Designing a minibinder against an Abiotrophia acetyltransferase

The binder covers a mostly helical surface on a GNAT family acetyltransferase from Abiotrophia, where aromatic and aliphatic side chains lie among charged residues and neighbouring loops.

Target sequence: MTITFREITSDNYSQVLNLKITPEQEAAKFVSPVVRSLADAWFYREEGITYPKAIYSDEDLVGFIMYELDPEEQHVFVWRFLIDQAFQGRGYGRQTIEAVVEMAKQQTQMTKVVADYVDGNEPMKKILLGLGFEETGFDQAINEHIMVYQL

The starting binder has 67 residues and meets this surface with helix 1, helix 3 and a C-terminal tail.

Starting sequence: NSKEEAEYITKLMIELLKEYFKENINDEELYEEAKEELKKKLKDMNLEELEKFFKKFLKIIFKFFKR

Here is the predicted structure of the unmutated complex.
């Protein structure tokens, strides 16, 4: 089953706002609440490089991703990403990152995909390593491992 | 359209307020009071006024959401 990225519109934004990670993941602060990401997208909208998207499997809303297409850094950056707790453990997370990498291959002038994960987020670590991302650093200020896929 | 954008902005502000209270105060009654005060403040604003207010609101709120 192939996931798709859809725009967040008047028809779905309330459902997108209600996406939830597990209580354990929330307590560990692996990702900001979706509303924060939508606020970031609105706040930085003039820059034109930030793309909040709803993740669907057929007609099921299964998650949220926000990525940047940054021509200055020549990277696609996965800024925020989550799969709703009801849909975790079904391969949607891996399929989503695969889709980002495939999209990035089609972008003129992009050289890499960057994705970070909070230290201790083992499911995200496993997805990124399994897809060929390599750790290039660690940001102590935000407690995140910096992972890069070279295009 | 302007109506849909105004509704979106208002929804985002209310949801951010809810997250702030959940994380910092954990008092549903105070949240409901703050929500009603916010709604009263916003009710007569046009889209331009809402966008200016929302930008100021976000500058304050972003101080509380580190990541």
């Amino acid at each position: 089953m192939t996931i798709t990225f859809r725009e967040i519109t008047s028809d779905n934004y309330s459902q997108v706002l209600n996406l939830k990670i597990t209580p354990e993941q929330e307590a560990a602060k692996f990702v900001s609440p979706v509303v924060r990401s939508l606020a970031d997208a609105w706040f930085y909208r003039e820059e034109g490089i930030t793309y909040p998207k709803a993740i669907y499997s057929d007609e099921d809303l299964v998650g949220f991703i926000m990525y940047e297409l940054d021509p200055e850094e020549q990277h696609v950056f996965v800024w925020r990403f989550l799969i709703d707790q009801a849909f975790q453990g079904r391969g949607y997370g891996r399929q989503t990152i695969e889709a980002v990498v495939e999209m990035a291959k089609q972008q003129t002038q992009m050289t890499k995909v960057v994705a970070d994960y909070v230290d201790g987020n083992e499911p995200m670590k496993k997805i990124l390593l399994g897809l060929g991302f390599e750790e290039t650093g660690f940001d102590q200020a935000i407690n995140e491992h910096i992972m890069v896929y070279q295009l | 359209n302007s109506k849909e954008e105004a509704e979106y902005i208002t929804k985002l502000m209310i949801e951010l307020l809810k997250e702030y209270f959940k994380e910092n105060i954990n008092d549903e009654e105070l949240y409901e009071e703050a929500k009603e005060e916010l709604k009263k403040k916003l009710k007569d604003m046009n889209l331009e006024e809402l966008e200016k207010f929302f930008k100021k609101f976000l500058k304050i709120i972003f101080k509380f959401f580190k990541r």

All structures and outcomes here are computed rather than measured, and real binding may differ. Each round makes one or more swaps in the binder, starting from the best design so far.

Round 1. F54L and F62S replace two rings on helix 3. Phe54 rests against the target's Trp42, while Phe62 spans its Arg36, Ala39, Asp40 and Phe43. Set against the starting design, the variant's predicted affinity comes out far behind. No reliable binding position emerges, probably because the smaller side chains cover too little surface, though the effects of the two swaps cannot be separated.

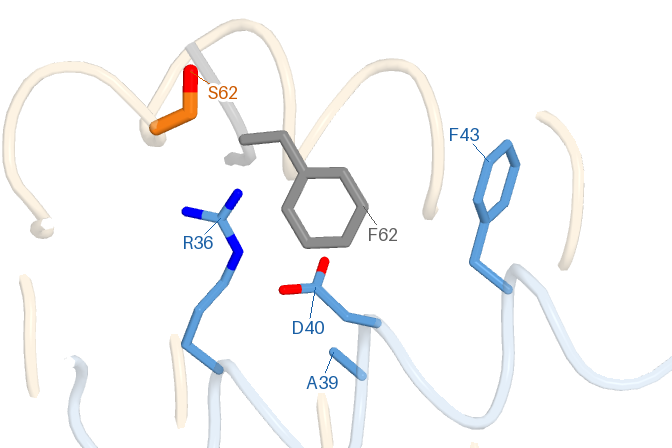
F62S beside target Arg36, Ala39, Asp40 and Phe43, with the old side chain gray, the new one orange and the target's residues blue. Only one of the repeated predictions is pictured each time, with dashes for its possible hydrogen bonds; a bond that most other predictions lack is treated as absent in the text.

Round 2. Y8D and L12Y alter helix 1, where Tyr8 meets target Tyr13 and Leu12 meets target Leu17 and Leu38. Given these swaps, the variant is expected to fall far short of the starting design in binding. Its placement becomes uncertain. Aspartate may bring charge into a nonpolar contact, and tyrosine may crowd the space that leucine fills.

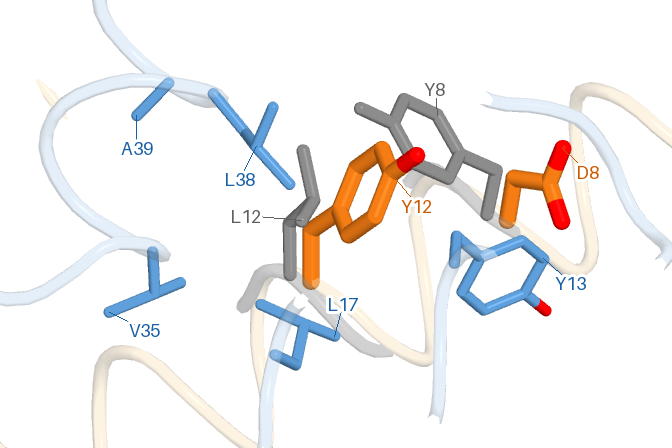
Y8D and L12Y, laid onto the earlier design's pose, near target Tyr13, Leu17 and Leu38.

Round 3. K66P changes a tail lysine that only grazes target Arg36. When it is applied, predicted binding strengthens. Proline makes the same glancing contact, so the contacts do not explain the gain, although its ring may usefully restrict the tail's backbone. The swap is kept.

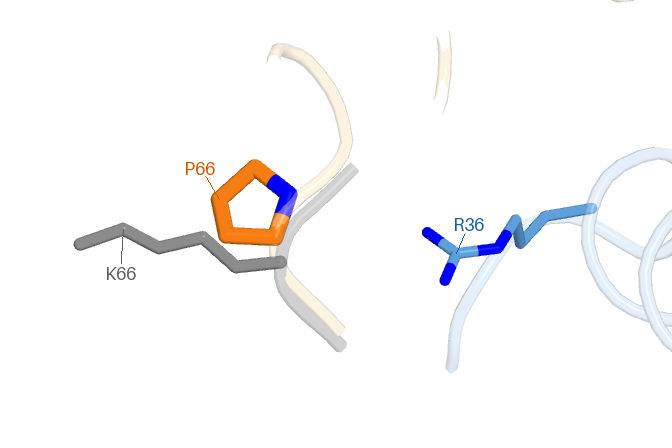
K66P beside target Arg36.

Round 4. E15G removes a helix 1 side chain lying against target Val35. F65L changes a tail residue that leans on target Arg36 and hydrogen-bonds to it through the backbone. The variant's computed affinity comes out ahead of the best design so far. Gly15 and Leu65 merely brush those partners, and binder Lys22 loses a salt bridge to target Glu26. However, binder Leu16 now reaches target Arg36 and Ala39, and binder Lys11 reaches target Ser14. Less bulk may let helix 1 settle differently. Both swaps are kept.

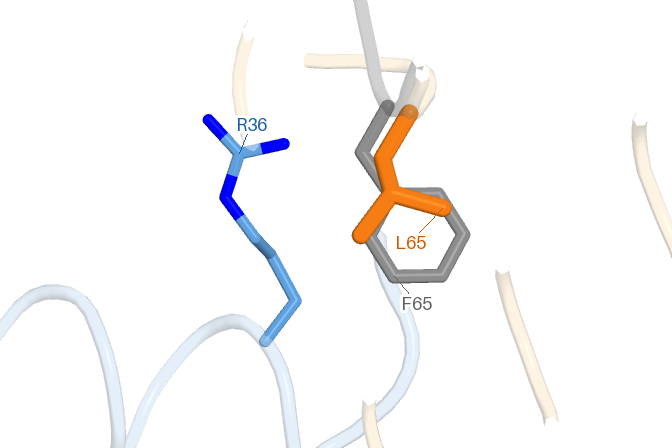
F65L beside target Arg36.

Round 5. E51Q and K59I remove charges from helix 3 residues touching target Trp42 and Phe43, respectively. The variant is expected to roughly equal the best design so far in binding. Glutamine and isoleucine keep the same partners, suggesting that these contacts do not require the original charges. Neither swap is kept.

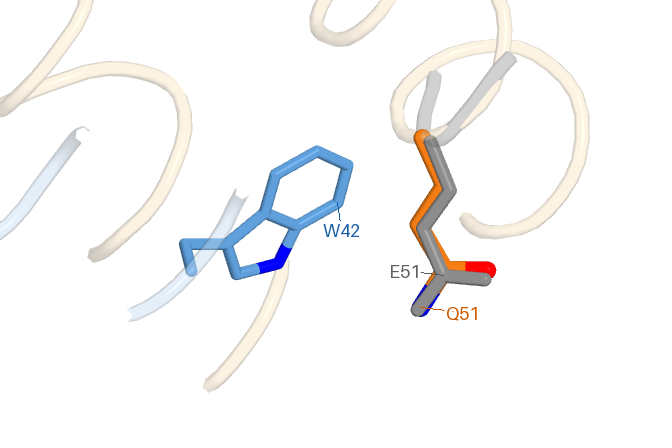
E51Q beside target Trp42.

Round 6. E23V replaces a helix 1 glutamate salt-bridged to target Lys29, and L58I reshapes a helix 3 residue nestled among target Ala39, Trp42 and Phe43. With both applied, modelled binding weakens. Val23 finds no lasting partner, while Ile58 keeps its neighbours and binder Phe62 slips off target Phe43. The missing salt bridge or isoleucine's branching near the backbone could be responsible. Both swaps are dropped.

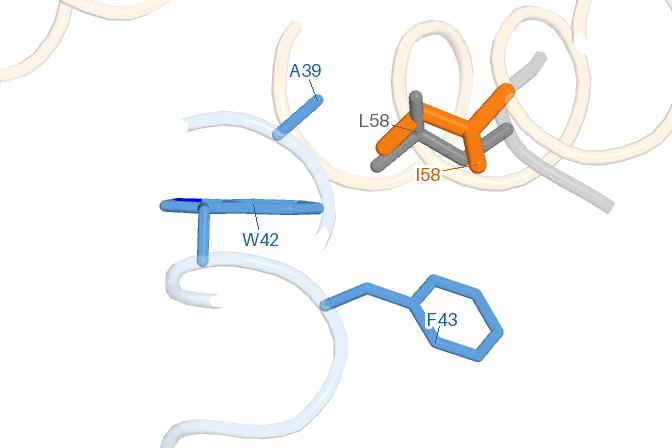
L58I among target Ala39, Trp42 and Phe43.

Round 7. I9W and L58Y put aromatic rings on helices 1 and 3. Ile9 and Leu58 both touch the target's Trp42, and Leu58 also meets its Ala39 and Phe43. Predicted affinity comes out far behind the best design so far. The variant has no dependable bound arrangement, perhaps because one or both rings overfill the space around target Trp42.

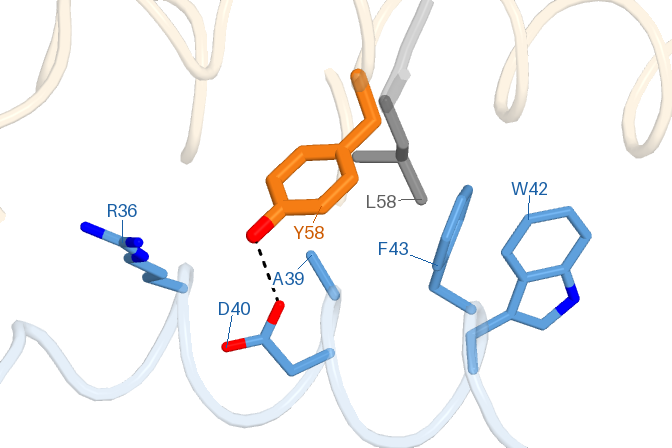
L58Y near target Ala39, Asp40, Trp42 and Phe43.

Round 8. E51I and K59R revisit the helix 3 contacts with target Trp42 and Phe43. Given this pair, binding is expected to fall short of the best design so far. Both contacts survive, but binder Lys55 leaves target Phe43 and lies near the like-charged target Arg45. Binder Leu12 and Leu58 also lose some packing. Repulsion and a looser fit may account for the decline, and the pair is discarded.

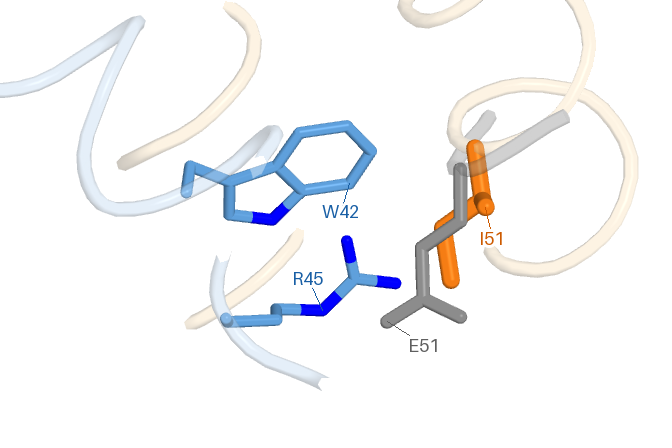
E51I near target Trp42 and Arg45.

Round 9. L16E and E23L exchange residue types along helix 1. Leu16 lies against target Val35, Arg36 and Ala39, and Glu23 pairs with target Lys29. When the swaps are applied, predicted binding weakens sharply and the binder cannot be placed with confidence. Burying a carboxylate beside valine and alanine is probably costly, and leucine cannot form the salt bridge.

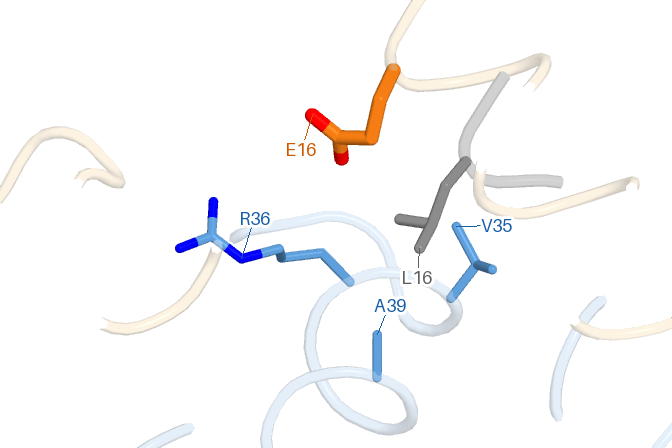
L16E, laid onto the earlier design's pose, near target Val35, Arg36 and Ala39.

Round 10. R67P changes the binder's terminal residue. At this stage Arg67 makes backbone hydrogen bonds to the target's Ser32 and Arg80, touches its Ile142 and forms a salt bridge with its Glu144, despite lying near Arg80's positive charge. The variant's computed affinity comes out far behind. Pro67 only skims target Ser32, Arg36 and Arg80. Proline lacks arginine's reach and charge, and its constrained backbone probably misplaces the hydrogen-bonding groups. Arg67 stays.

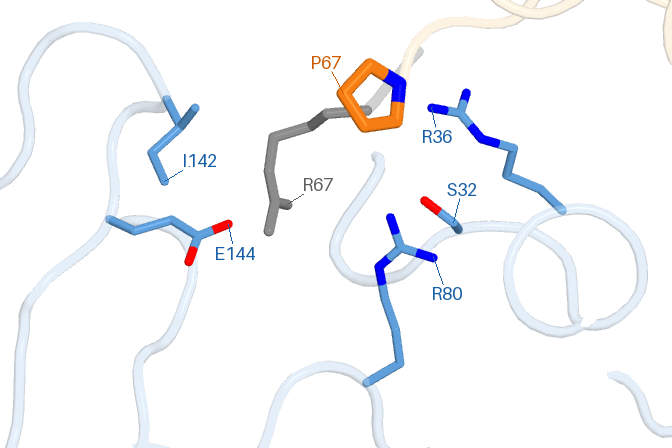
R67P near target Ser32, Arg80, Ile142 and Glu144.

Round 11. Y8W and K11L alter helix 1 residues that both touch the target's Tyr13, with Lys11 also reaching its Ser14 and Leu17. The variant is expected to bind less well than the best design so far. Trp8 adds target Leu38, Leu11 retains only target Tyr13, and binder Leu12 loses target Leu17. The larger ring may displace its neighbours, but neither swap is tested alone. Both are dropped.

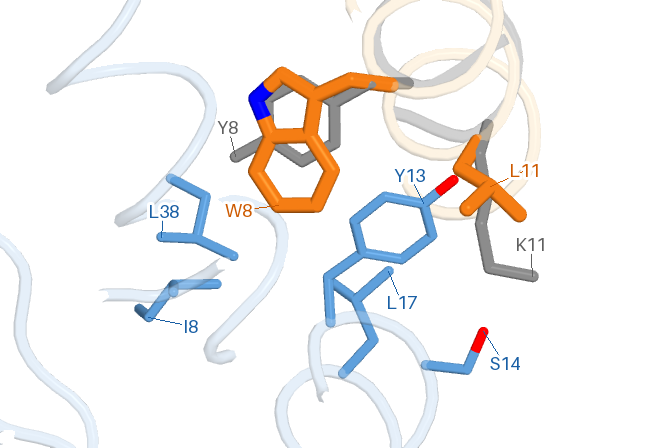
Y8W and K11L near target Tyr13, Ser14, Leu17 and Leu38.

Round 12. K55Y replaces a helix 3 lysine lying across target Trp42 and Phe43. When it is applied, modelled binding persists essentially unchanged. Tyrosine touches the same rings, which suggests that lysine's hydrocarbon stem already serves about as well as an aromatic group. Lys55 stays.

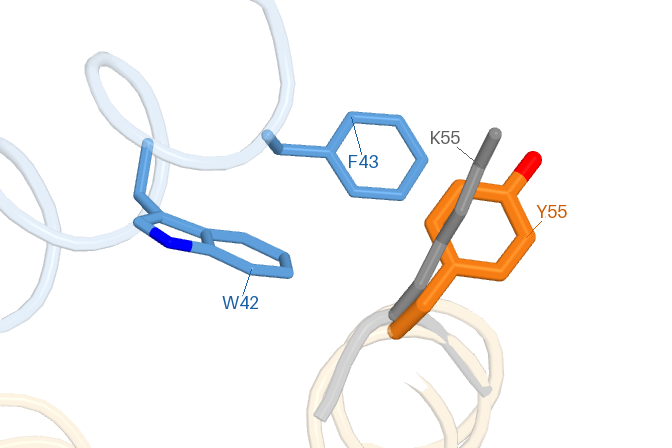
K55Y beside target Trp42 and Phe43.

Round 13. K11T and E19Y both fall on helix 1, where Lys11 meets target Tyr13, Ser14 and Leu17, and Glu19 meets target Pro33. Predicted affinity comes out ahead of the best design so far. Thr11 touches only target Tyr13, while Tyr19 covers target Pro33 and Arg36, and binder Lys22 regains its salt bridge to target Glu26. A ring lying against proline and arginine may outweigh packing lost elsewhere, though either swap could supply the gain. Both are kept.

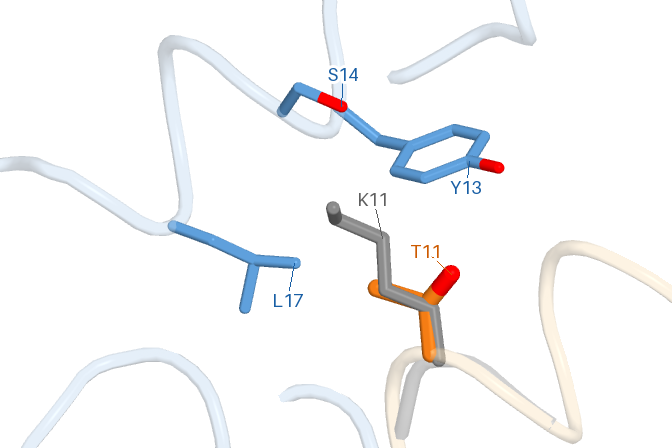
K11T near target Tyr13, Ser14 and Leu17.

Round 14. P66A changes the tail proline, whose backbone now hydrogen-bonds to target Arg36. Given this swap, binding is expected to fall short of the best design so far. Alanine preserves the bond, but target Arg36 trades its contact with binder Tyr19 for one with binder Leu16. Since proline outperforms both lysine and alanine here, backbone stiffness is a plausible advantage. Pro66 stays.

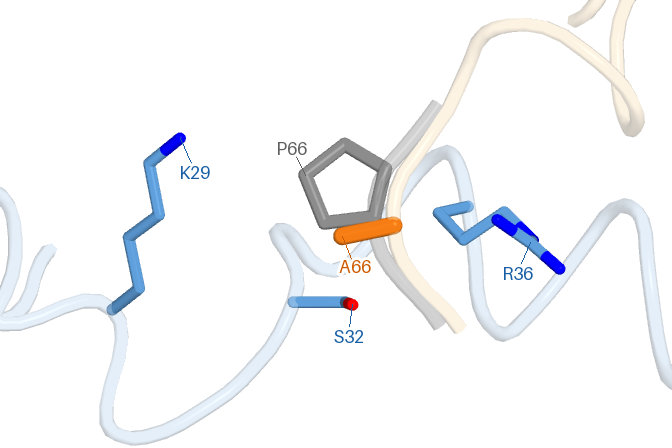
P66A near target Lys29, Ser32 and Arg36.

Round 15. L16H replaces the helix 1 leucine resting on target Val35 and Ala39. When it is applied, predicted binding weakens greatly, and no convincing complex forms. This single swap, consistent with round 9, suggests that the patch needs a nonpolar partner and accommodates a polar ring poorly. Leu16 stays.

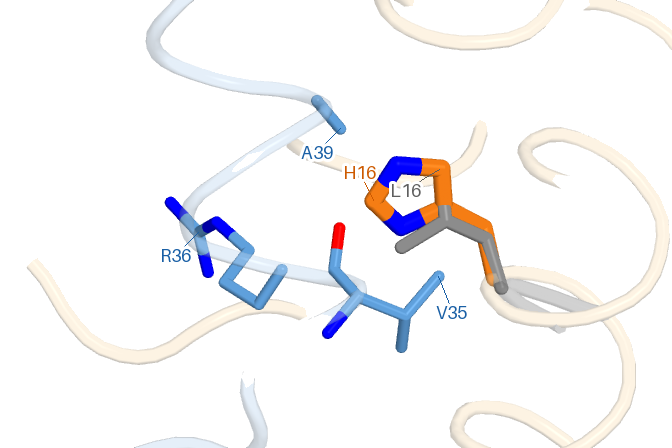
L16H, laid onto the earlier design's pose, near target Val35, Arg36 and Ala39.

Round 16. Y8V shortens the helix 1 side chain that meets target Tyr13. Set against the best design so far, the variant's computed affinity comes out far behind. Val8 still touches that tyrosine, but binder Ile9 loses target Trp42. Valine offers less surface and is less suited to helices, either of which might unsettle this end of the interface. Tyr8 stays.

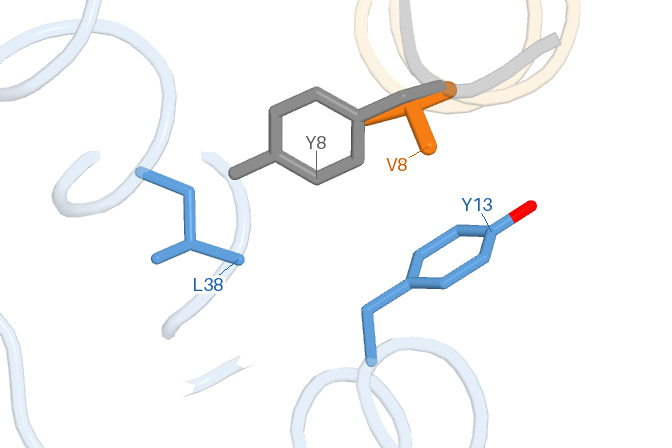
Y8V near target Tyr13 and Leu38.

The best design overall comes from round 13. It carries K11T, E15G, E19Y, F65L and K66P, has a confidently modelled interface, and is predicted to bind far better than the start.

Final sequence: NSKEEAEYITTLMIGLLKYYFKENINDEELYEEAKEELKKKLKDMNLEELEKFFKKFLKIIFKFLPR

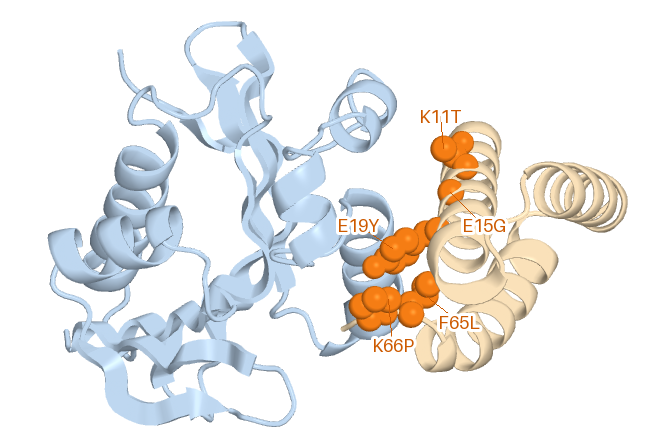
The final complex, with the target pale blue, the binder pale orange and side chains that differ from the start as orange spheres.

The predictions favor a closely fitted, largely nonpolar core. On helix 1, this means tyrosine at position 8 against target Tyr13, isoleucine at 9 against target Trp42, leucine at 12 against target Leu17 and Leu38, and leucine at 16 against target Val35 and Ala39. On helix 3, Phe54, Leu58 and Phe62 cover the target's Trp42, Phe43 and their surroundings. The evidence is most direct for positions 8 and 16, since the others change only in pairs.

Around this core, the favored binder has small residues at 11 and 15, tyrosine at 19, leucine at 65, and salt bridges from Lys22 and Glu23 to the target's Glu26 and Lys29, though none of these features is tested alone. Its tail does best with a rigid proline at 66 and arginine at 67. Binder positions 51, 55 and 59 tolerate some variation. The predictions argue against polar residues at 16, a small side chain at 8, proline at 67, and paired swaps that markedly shrink or enlarge the core side chains.